# Mutating a nanobody against a Flavobacterium DUF3347 domain-containing protein

Target, a DUF3347 domain-containing protein from Flavobacterium: MKNLIIAFSLFFAVGASAQAKKQLTPAKATPKAAVVAAPKLTNLEKAQKNVADLNAFIPLSAEKQATFTELFTTKYKMLEGAGDSADRKQIISYQIARKIEASIDAESFEKIKSNETLFQKLTN

Starting nanobody, numbered sequentially along the chain: EVQLVESGGGLVQPGGSLRLSCAASGYTSSIRDMGWYRQAPGKGREFVAAINGDGSPDYADSVKGRFTISRDNSKNTVYLQMNSLRAEDTAVYYCAADKGYTIGSRYWGQGTQVTVSS

A model of the two together, with the target as the first chain:
Amino acid sequence: MKNLIIAFSLFFAVGASAQAKKQLTPAKATPKAAVVAAPKLTNLEKAQKNVADLNAFIPLSAEKQATFTELFTTKYKMLEGAGDSADRKQIISYQIARKIEASIDAESFEKIKSNETLFQKLTN
Amino acid sequence: EVQLVESGGGLVQPGGSLRLSCAASGYTSSIRDMGWYRQAPGKGREFVAAINGDGSPDYADSVKGRFTISRDNSKNTVYLQMNSLRAEDTAVYYCAADKGYTIGSRYWGQGTQVTVSS
């Protein structure tokens, strides 16, 4: 079990208070969630930007656009799990590059790799 | 340096099967993923399948369900079981081994011919 559980499995610091809480906050704390939601793109929205950039460079069928939307959504979820780990991010970038390679013809993949700016956006 | 030696290519009828093997030797501790690419006449080299050290495979859409990649870590050998072969599978098949987690840093074998013909 990861330290994430430690952060919450010890949150009984919150539970022990019995009635108290309507959660302070809680009630609370939730107001903060709203603030966060407003300025931040979801993983799907970030993935849609990746697909738009790719499609502008190499036109994709609707089916391929859906394939890459799922792929890039998964990328951003994996990146959330990597935190600040450079090693994990490198592994994720490699895995995403492999999945792009598996999902498109070889000529198109070489063009994508040669566009270094686009390639970095798509794999990071 | 790493050397890759392919074997198992040949002539087969449509619907038939072949099993390719690729043995790696040399500085094999630097190898991360191993896999297969193919090149048909007049075309670029295209991805077929790859497998990482923990056994997780990736396949090109055109071969999913027909080809199976596997790896024997104790022998640094990768296999490609090719079933239900079609004429469009005709190509030179190249073994590849990726160094670390760096895209484009690959070792290549010399290739083995697969011909699917009536």

All structures and binding outcomes here are computed predictions, and none was measured in an experiment.

Trial 1. The binder's arginine 32 was mutated to serine and its tyrosine 101 to asparagine, and the pair was predicted to be tolerated, with no clear gain. In CDR1, Ser32 hydrogen-bonded to target Tyr94, where the arginine had made no lasting contact. In CDR3, Tyr101 had lain against target Gln90, Ile91 and Tyr94; the smaller asparagine lost Ile91, kept Tyr94 and formed a backbone hydrogen bond with Gln90. New polar contacts may have offset lost packing. The starting design remained the current lead.

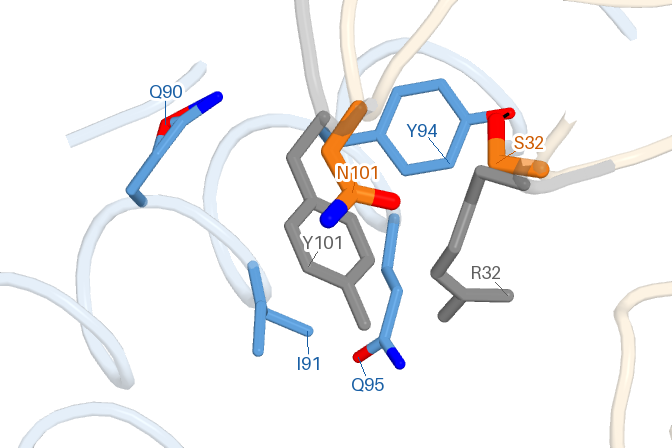
Arginine 32 to serine and tyrosine 101 to asparagine near target Gln90, Ile91, Tyr94 and Gln95, with old side chains gray, new ones orange and target residues blue. Here and below, any dashes link polar atoms that lie close in one sampled model; some don't hold up in repeat predictions, and the text doesn't count them.

Trial 2. With tyrosine 59 to methionine in CDR2, the design ranked about the same. Both side chains only grazed target Ala102, so the aromatic ring seemed to offer little that a flexible hydrophobic chain could not. The mutation was not kept.

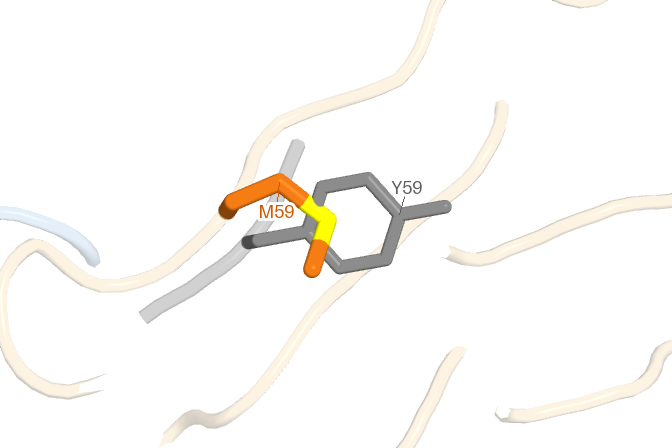
Tyrosine 59 to methionine, with no target residue near enough to draw.

Trial 3. Aspartate 58 to phenylalanine, also in CDR2, left predicted binding essentially unchanged. The aspartate had rested against target Arg98 and formed a salt bridge with target Lys99, whereas the ring packed against Lys99 and Ala102. Elsewhere, binder Tyr37 lost its hydrogen bond to Arg98, binder Phe47 its contact with target Glu101, and binder Asp61 its salt bridge to target Lys64. Burying the ring may have compensated for these losses, but Asp58 stayed.

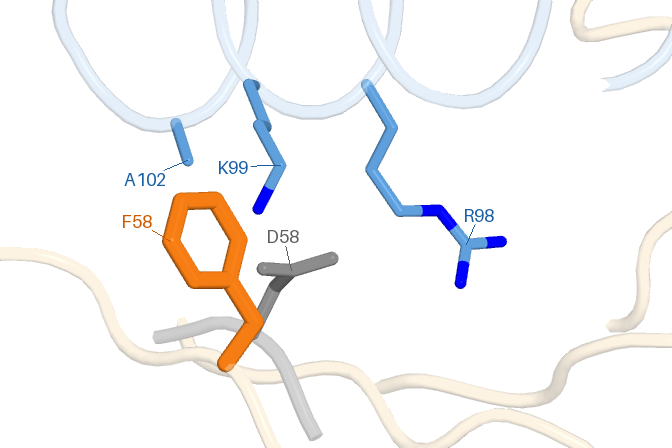
Aspartate 58 to phenylalanine beside target Arg98, Lys99 and Ala102.

Trial 4. Aspartate 33 to leucine in CDR1 was predicted to weaken binding. Asp33 had both touched target Tyr94 and hydrogen-bonded to it. Leucine is similar in size, but its side chain cannot form hydrogen bonds, which suggested that polarity mattered here. The variant could not be placed reliably on the target, so its contacts were unknown, and it was dropped.

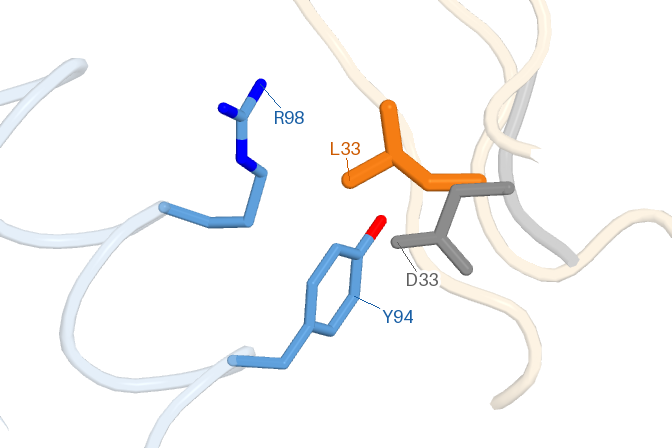
Aspartate 33 to leucine, shown with target Tyr94 and Arg98.

Trial 5. Isoleucine 103 to leucine in CDR3 was predicted to be advantageous. The isoleucine had sat against target Tyr94 and Ala97, and leucine held these contacts while also reaching target Phe109. The two residues are isomers, but leucine branches farther from the backbone, which probably let it fill this hydrophobic patch more fully. This variant became the current lead.

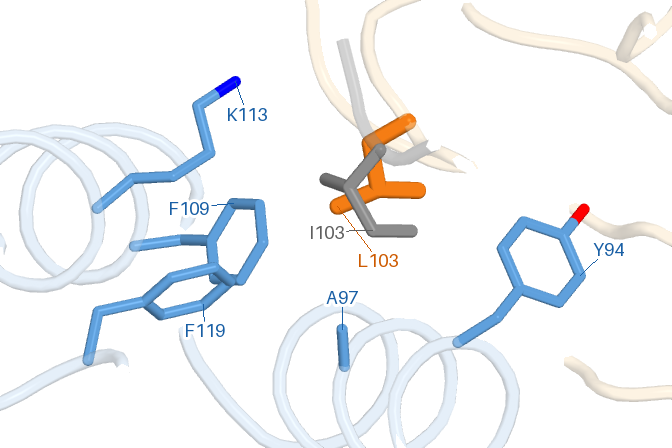
Isoleucine 103 to leucine among target Tyr94, Ala97, Phe109, Lys113 and Phe119.

Trial 6. Aspartate 33 to tyrosine was combined with aspartate 98 to serine in CDR3, and the design ranked far worse. In the current lead, each aspartate had packed against target Tyr94, hydrogen-bonded to it and formed a salt bridge with target Arg98. Removing both negative charges plausibly left that arginine poorly matched, and a bulky tyrosine may have crowded the site. No reliable pose emerged, neither mutation could be blamed separately, and both were discarded.

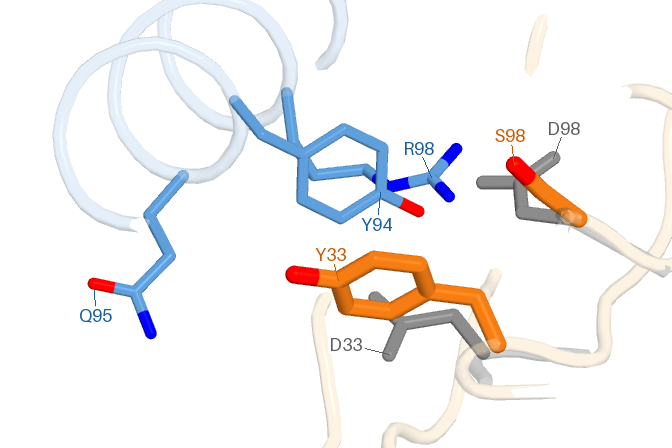
Aspartate 33 to tyrosine and aspartate 98 to serine near target Tyr94, Gln95 and Arg98, with the variant overlaid on the earlier design's pose.

Trial 7. Mutating the binder's aspartate 98 to valine was expected to hurt. Valine still lay against target Tyr94, but it could supply neither the hydrogen bond to that residue nor the salt bridge to target Arg98. Binder Tyr37 also lost its hydrogen bond to the arginine. Nonpolar contact was apparently a poor substitute for the carboxylate, and Asp98 was retained.

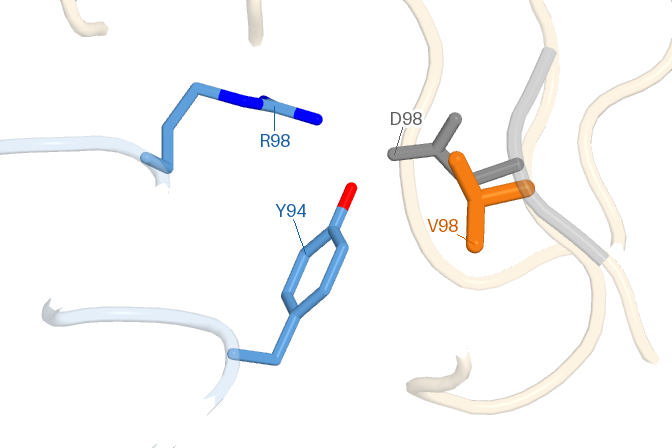
Binder aspartate 98 to valine next to target Tyr94 and Arg98.

Trial 8. The variant carrying aspartate 33 to glutamate was expected to be a weaker binder. Glutamate preserved the packing and hydrogen bond with target Tyr94, as well as the salt bridge to target Arg98. Other contacts shifted: binder Glu46 met target Ala106 and binder Asp61 made a backbone hydrogen bond with target Ala102, while binder Leu103 lost target Ala97. The extra methylene may have nudged the nanobody into a poorer fit. The current lead stood.

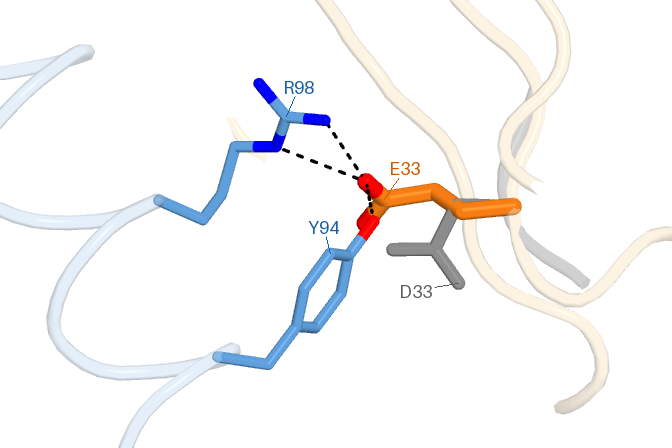
Aspartate 33 to glutamate near target Tyr94 and Arg98, with the old binder overlaid on the new pose.

Trial 9. Tyrosine 59 to threonine was predicted to strengthen binding. Like the tyrosine, threonine only brushed target Ala102, so its own contacts did not explain the gain. Nearby, however, the backbone of binder Asp61 formed a hydrogen bond with the backbone of Ala102. The short, branched side chain may have helped this stretch of the nanobody settle against the target helix. Thr59 joined Leu103 in the current lead.

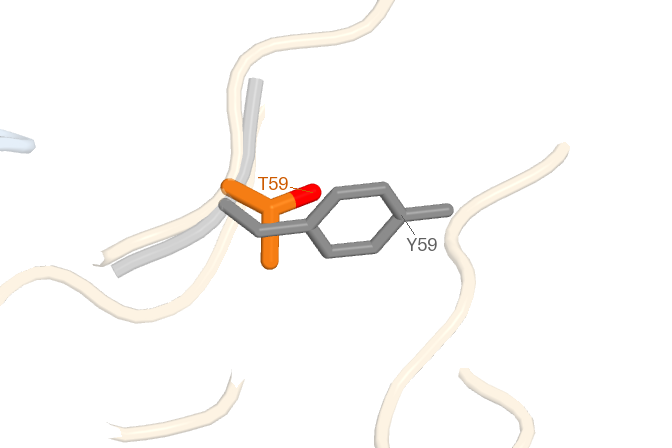
Tyrosine 59 to threonine, with no target residue within drawing distance.

Trial 10. The binder's aspartate 98 was again mutated to valine, now alongside Thr59, and the design ranked worse. As before, packing against target Tyr94 survived, while the hydrogen bond to it and the salt bridge to target Arg98 disappeared. Binder Arg106 gained a salt bridge with target Glu101, but this evidently did not make up the loss. The valine was rejected.

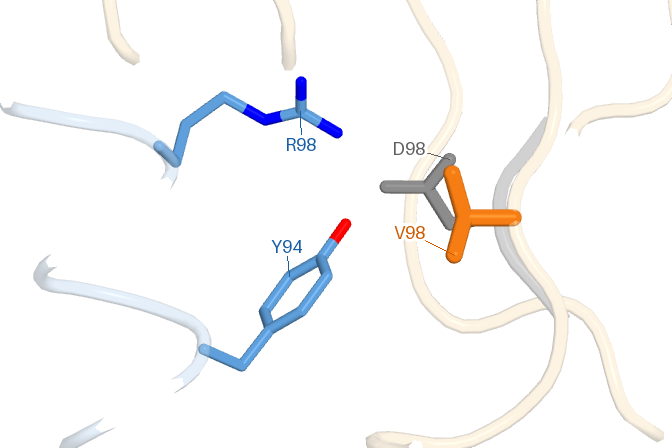
Binder aspartate 98 to valine, drawn with target Tyr94 and Arg98.

Trial 11. Threonine 102 to aspartate in CDR3 was predicted to be tolerated, neither helping nor hurting. The threonine had made only glancing contact with target Gln90 and Tyr94, and the aspartate skimmed Tyr94 alone. Binder Asp33 gained a backbone hydrogen bond to Tyr94, without an evident benefit. Position 102 seemed too peripheral for the added charge to matter, and the current lead kept its threonine.

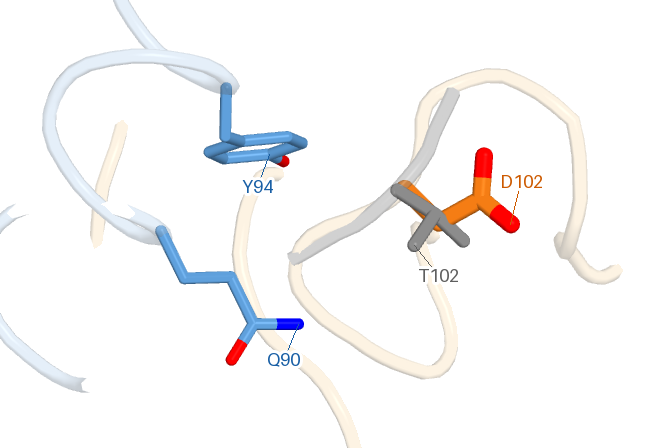
Threonine 102 to aspartate near target Gln90 and Tyr94.

Trial 12. Threonine 59 to glutamate was predicted to be damaging. Both residues made only marginal contact with target Ala102, leaving the drop unexplained by the contacts. Tyrosine, methionine and glutamate are all longer than threonine and lack its branch next to the backbone, so a preference based on local shape was possible, though unproven. Thr59 remained.

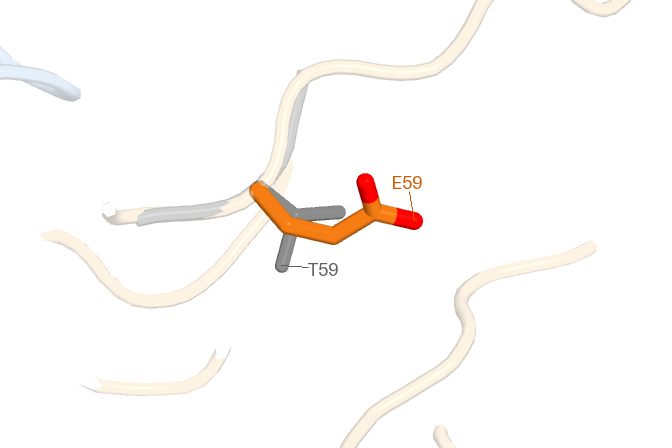
Threonine 59 to glutamate, with no target residue close enough to appear.

Trial 13. Aspartate 33 to glutamate, together with glycine 104 to tryptophan in CDR3, gave a design expected to be a much weaker binder. Glu33 kept the hydrogen bond to target Tyr94 and the salt bridge to target Arg98, but packed against the arginine instead of the tyrosine. Trp104 reached target Lys113, where glycine had had no stable contact. Salt bridges appeared between binder Asp58 and Arg98 and between binder Arg106 and target Glu101. However, binder Tyr37 lost its hydrogen bond to Arg98, binder Ala50 its contact with Arg98, and binder Phe47 its contact with Glu101. The center of the interface seemed to have been disturbed, and neither mutation was carried forward.

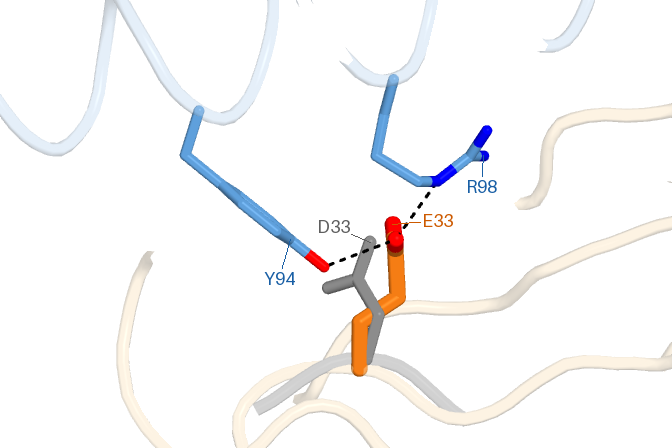
Aspartate 33 to glutamate beside target Tyr94 and Arg98, with the old binder superposed on the new pose.

Trial 14. Glycine 104 to tryptophan, paired with arginine 106 to lysine in CDR3, was expected to help. Where glycine had offered no steady contact, the large indole ring lay against target Lys113 and Phe119, probably extending the hydrophobic contact made by binder Leu103. Lys106, like the arginine before it, sat near the similarly charged target Arg98. Binder Arg32 also gained packing against target Tyr94, and binder Asp33 a backbone hydrogen bond to it. The tryptophan made the more visible change, but neither mutation was tested alone, so the credit belonged to the pair. Both entered the current lead.

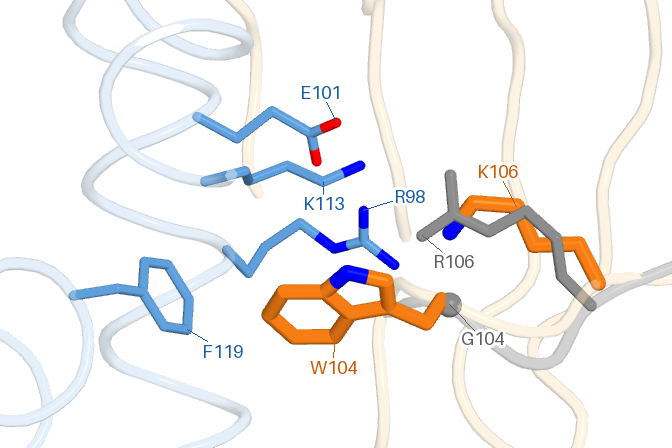
Glycine 104 to tryptophan and arginine 106 to lysine, with target Arg98, Glu101, Lys113 and Phe119.

Trial 15. With aspartate 58 to tyrosine and tyrosine 101 to valine, the design ranked worse. Tyr58 packed against target Arg98 and Lys99 but gave up the salt bridge to the lysine. Val101 kept target Gln90 and Tyr94 while losing Ile91, and binder Asp33 lost its backbone hydrogen bond to Tyr94. The same salt bridge and the Ile91 contact had each been lost earlier without a net penalty, so neither alone was a convincing explanation. Both mutations were set aside.

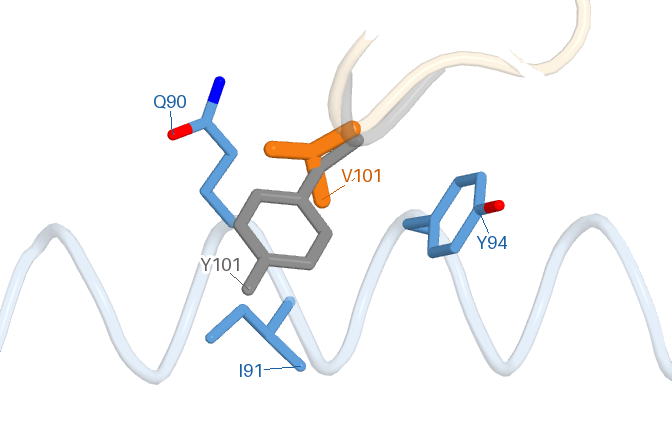
Tyrosine 101 to valine against target Gln90, Ile91 and Tyr94.

Trial 16. Aspartate 58 to tryptophan plus leucine 103 to valine was predicted to weaken binding greatly. Trp58 lay against target Arg98 and Lys99, without the aspartate's salt bridge. Leu103 had touched target Tyr94, Ala97, Arg98 and Phe109, whereas the shorter valine reached only Tyr94 and Ala97. Losing Phe109 fitted the earlier advantage of leucine over isoleucine, although the bulky tryptophan could also have contributed. The current lead was unchanged.

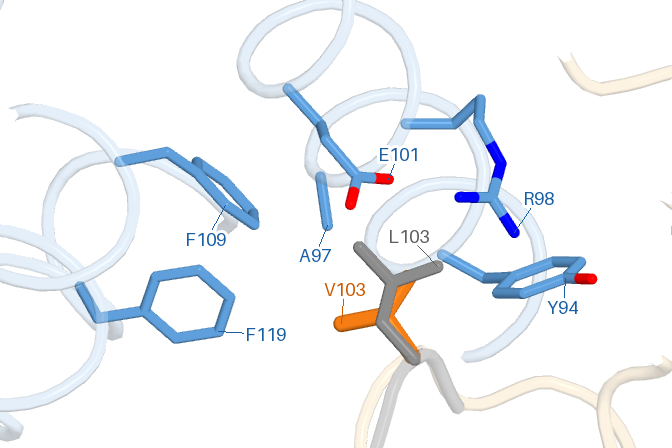
Leucine 103 to valine among target Tyr94, Ala97, Arg98, Glu101, Phe109 and Phe119.

Trial 17. Aspartate 33 to glutamate, made this time alongside Trp104 and Lys106, was expected to hurt. Glutamate retained the side-chain hydrogen bond and packing with target Tyr94 and the salt bridge to target Arg98. The backbone hydrogen bond to Tyr94 was lost, as was binder Arg32's contact with that ring. Matching the charge was not enough, presumably because the longer side chain altered how CDR1 sat. Asp33 was kept.

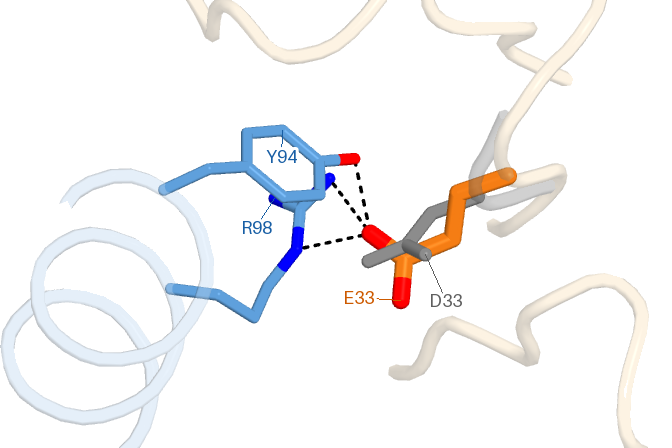
Aspartate 33 to glutamate next to target Tyr94 and Arg98.

The best design overall came from trial 14 and carried tyrosine 59 to threonine, isoleucine 103 to leucine, glycine 104 to tryptophan and arginine 106 to lysine. It ranked far better than the starting nanobody, and its interface was predicted with confidence.

Final sequence: EVQLVESGGGLVQPGGSLRLSCAASGYTSSIRDMGWYRQAPGKGREFVAAINGDGSPDTADSVKGRFTISRDNSKNTVYLQMNSLRAEDTAVYYCAADKGYTLWSKYWGQGTQVTVSS

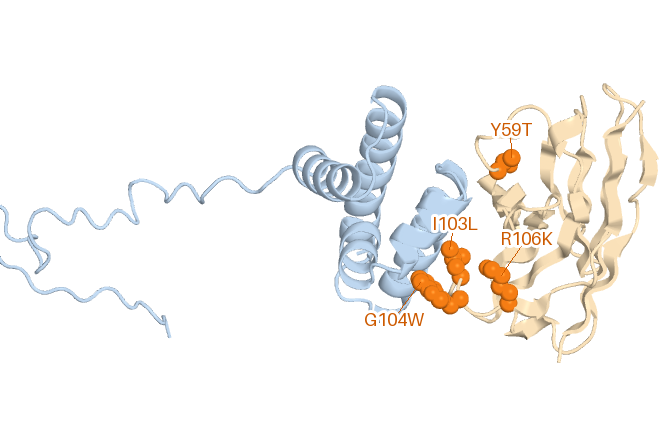
The whole final complex, with the target pale blue, the binder pale orange and side chains that differ from the start as orange spheres.

The predictions favored a binder built around the target's helical Tyr94 and Arg98, with aspartates at binder positions 33 and 98 each hydrogen-bonding to the tyrosine and pairing with the arginine. Beside this polar center, they favored leucine at 103, which reached target Phe109, and tryptophan at 104 against target Lys113 and Phe119, the latter gain seen only together with lysine at 106. Threonine was the preferred residue at 59, probably for indirect reasons.

Framework Tyr37 and Phe47 supported the interface around target Arg98 and Glu101, and binder Asp61 paired with target Lys64, although none was mutated. Binder positions 32, 58, 101 and 102 each accepted a substitution, with 32 and 101 changed together, but without gain. The predictions argued against removing either central carboxylate, lengthening Asp33 even to glutamate, or placing glutamate at 59. They also disfavored combining a large aromatic at 58 with valine at 101 or 103.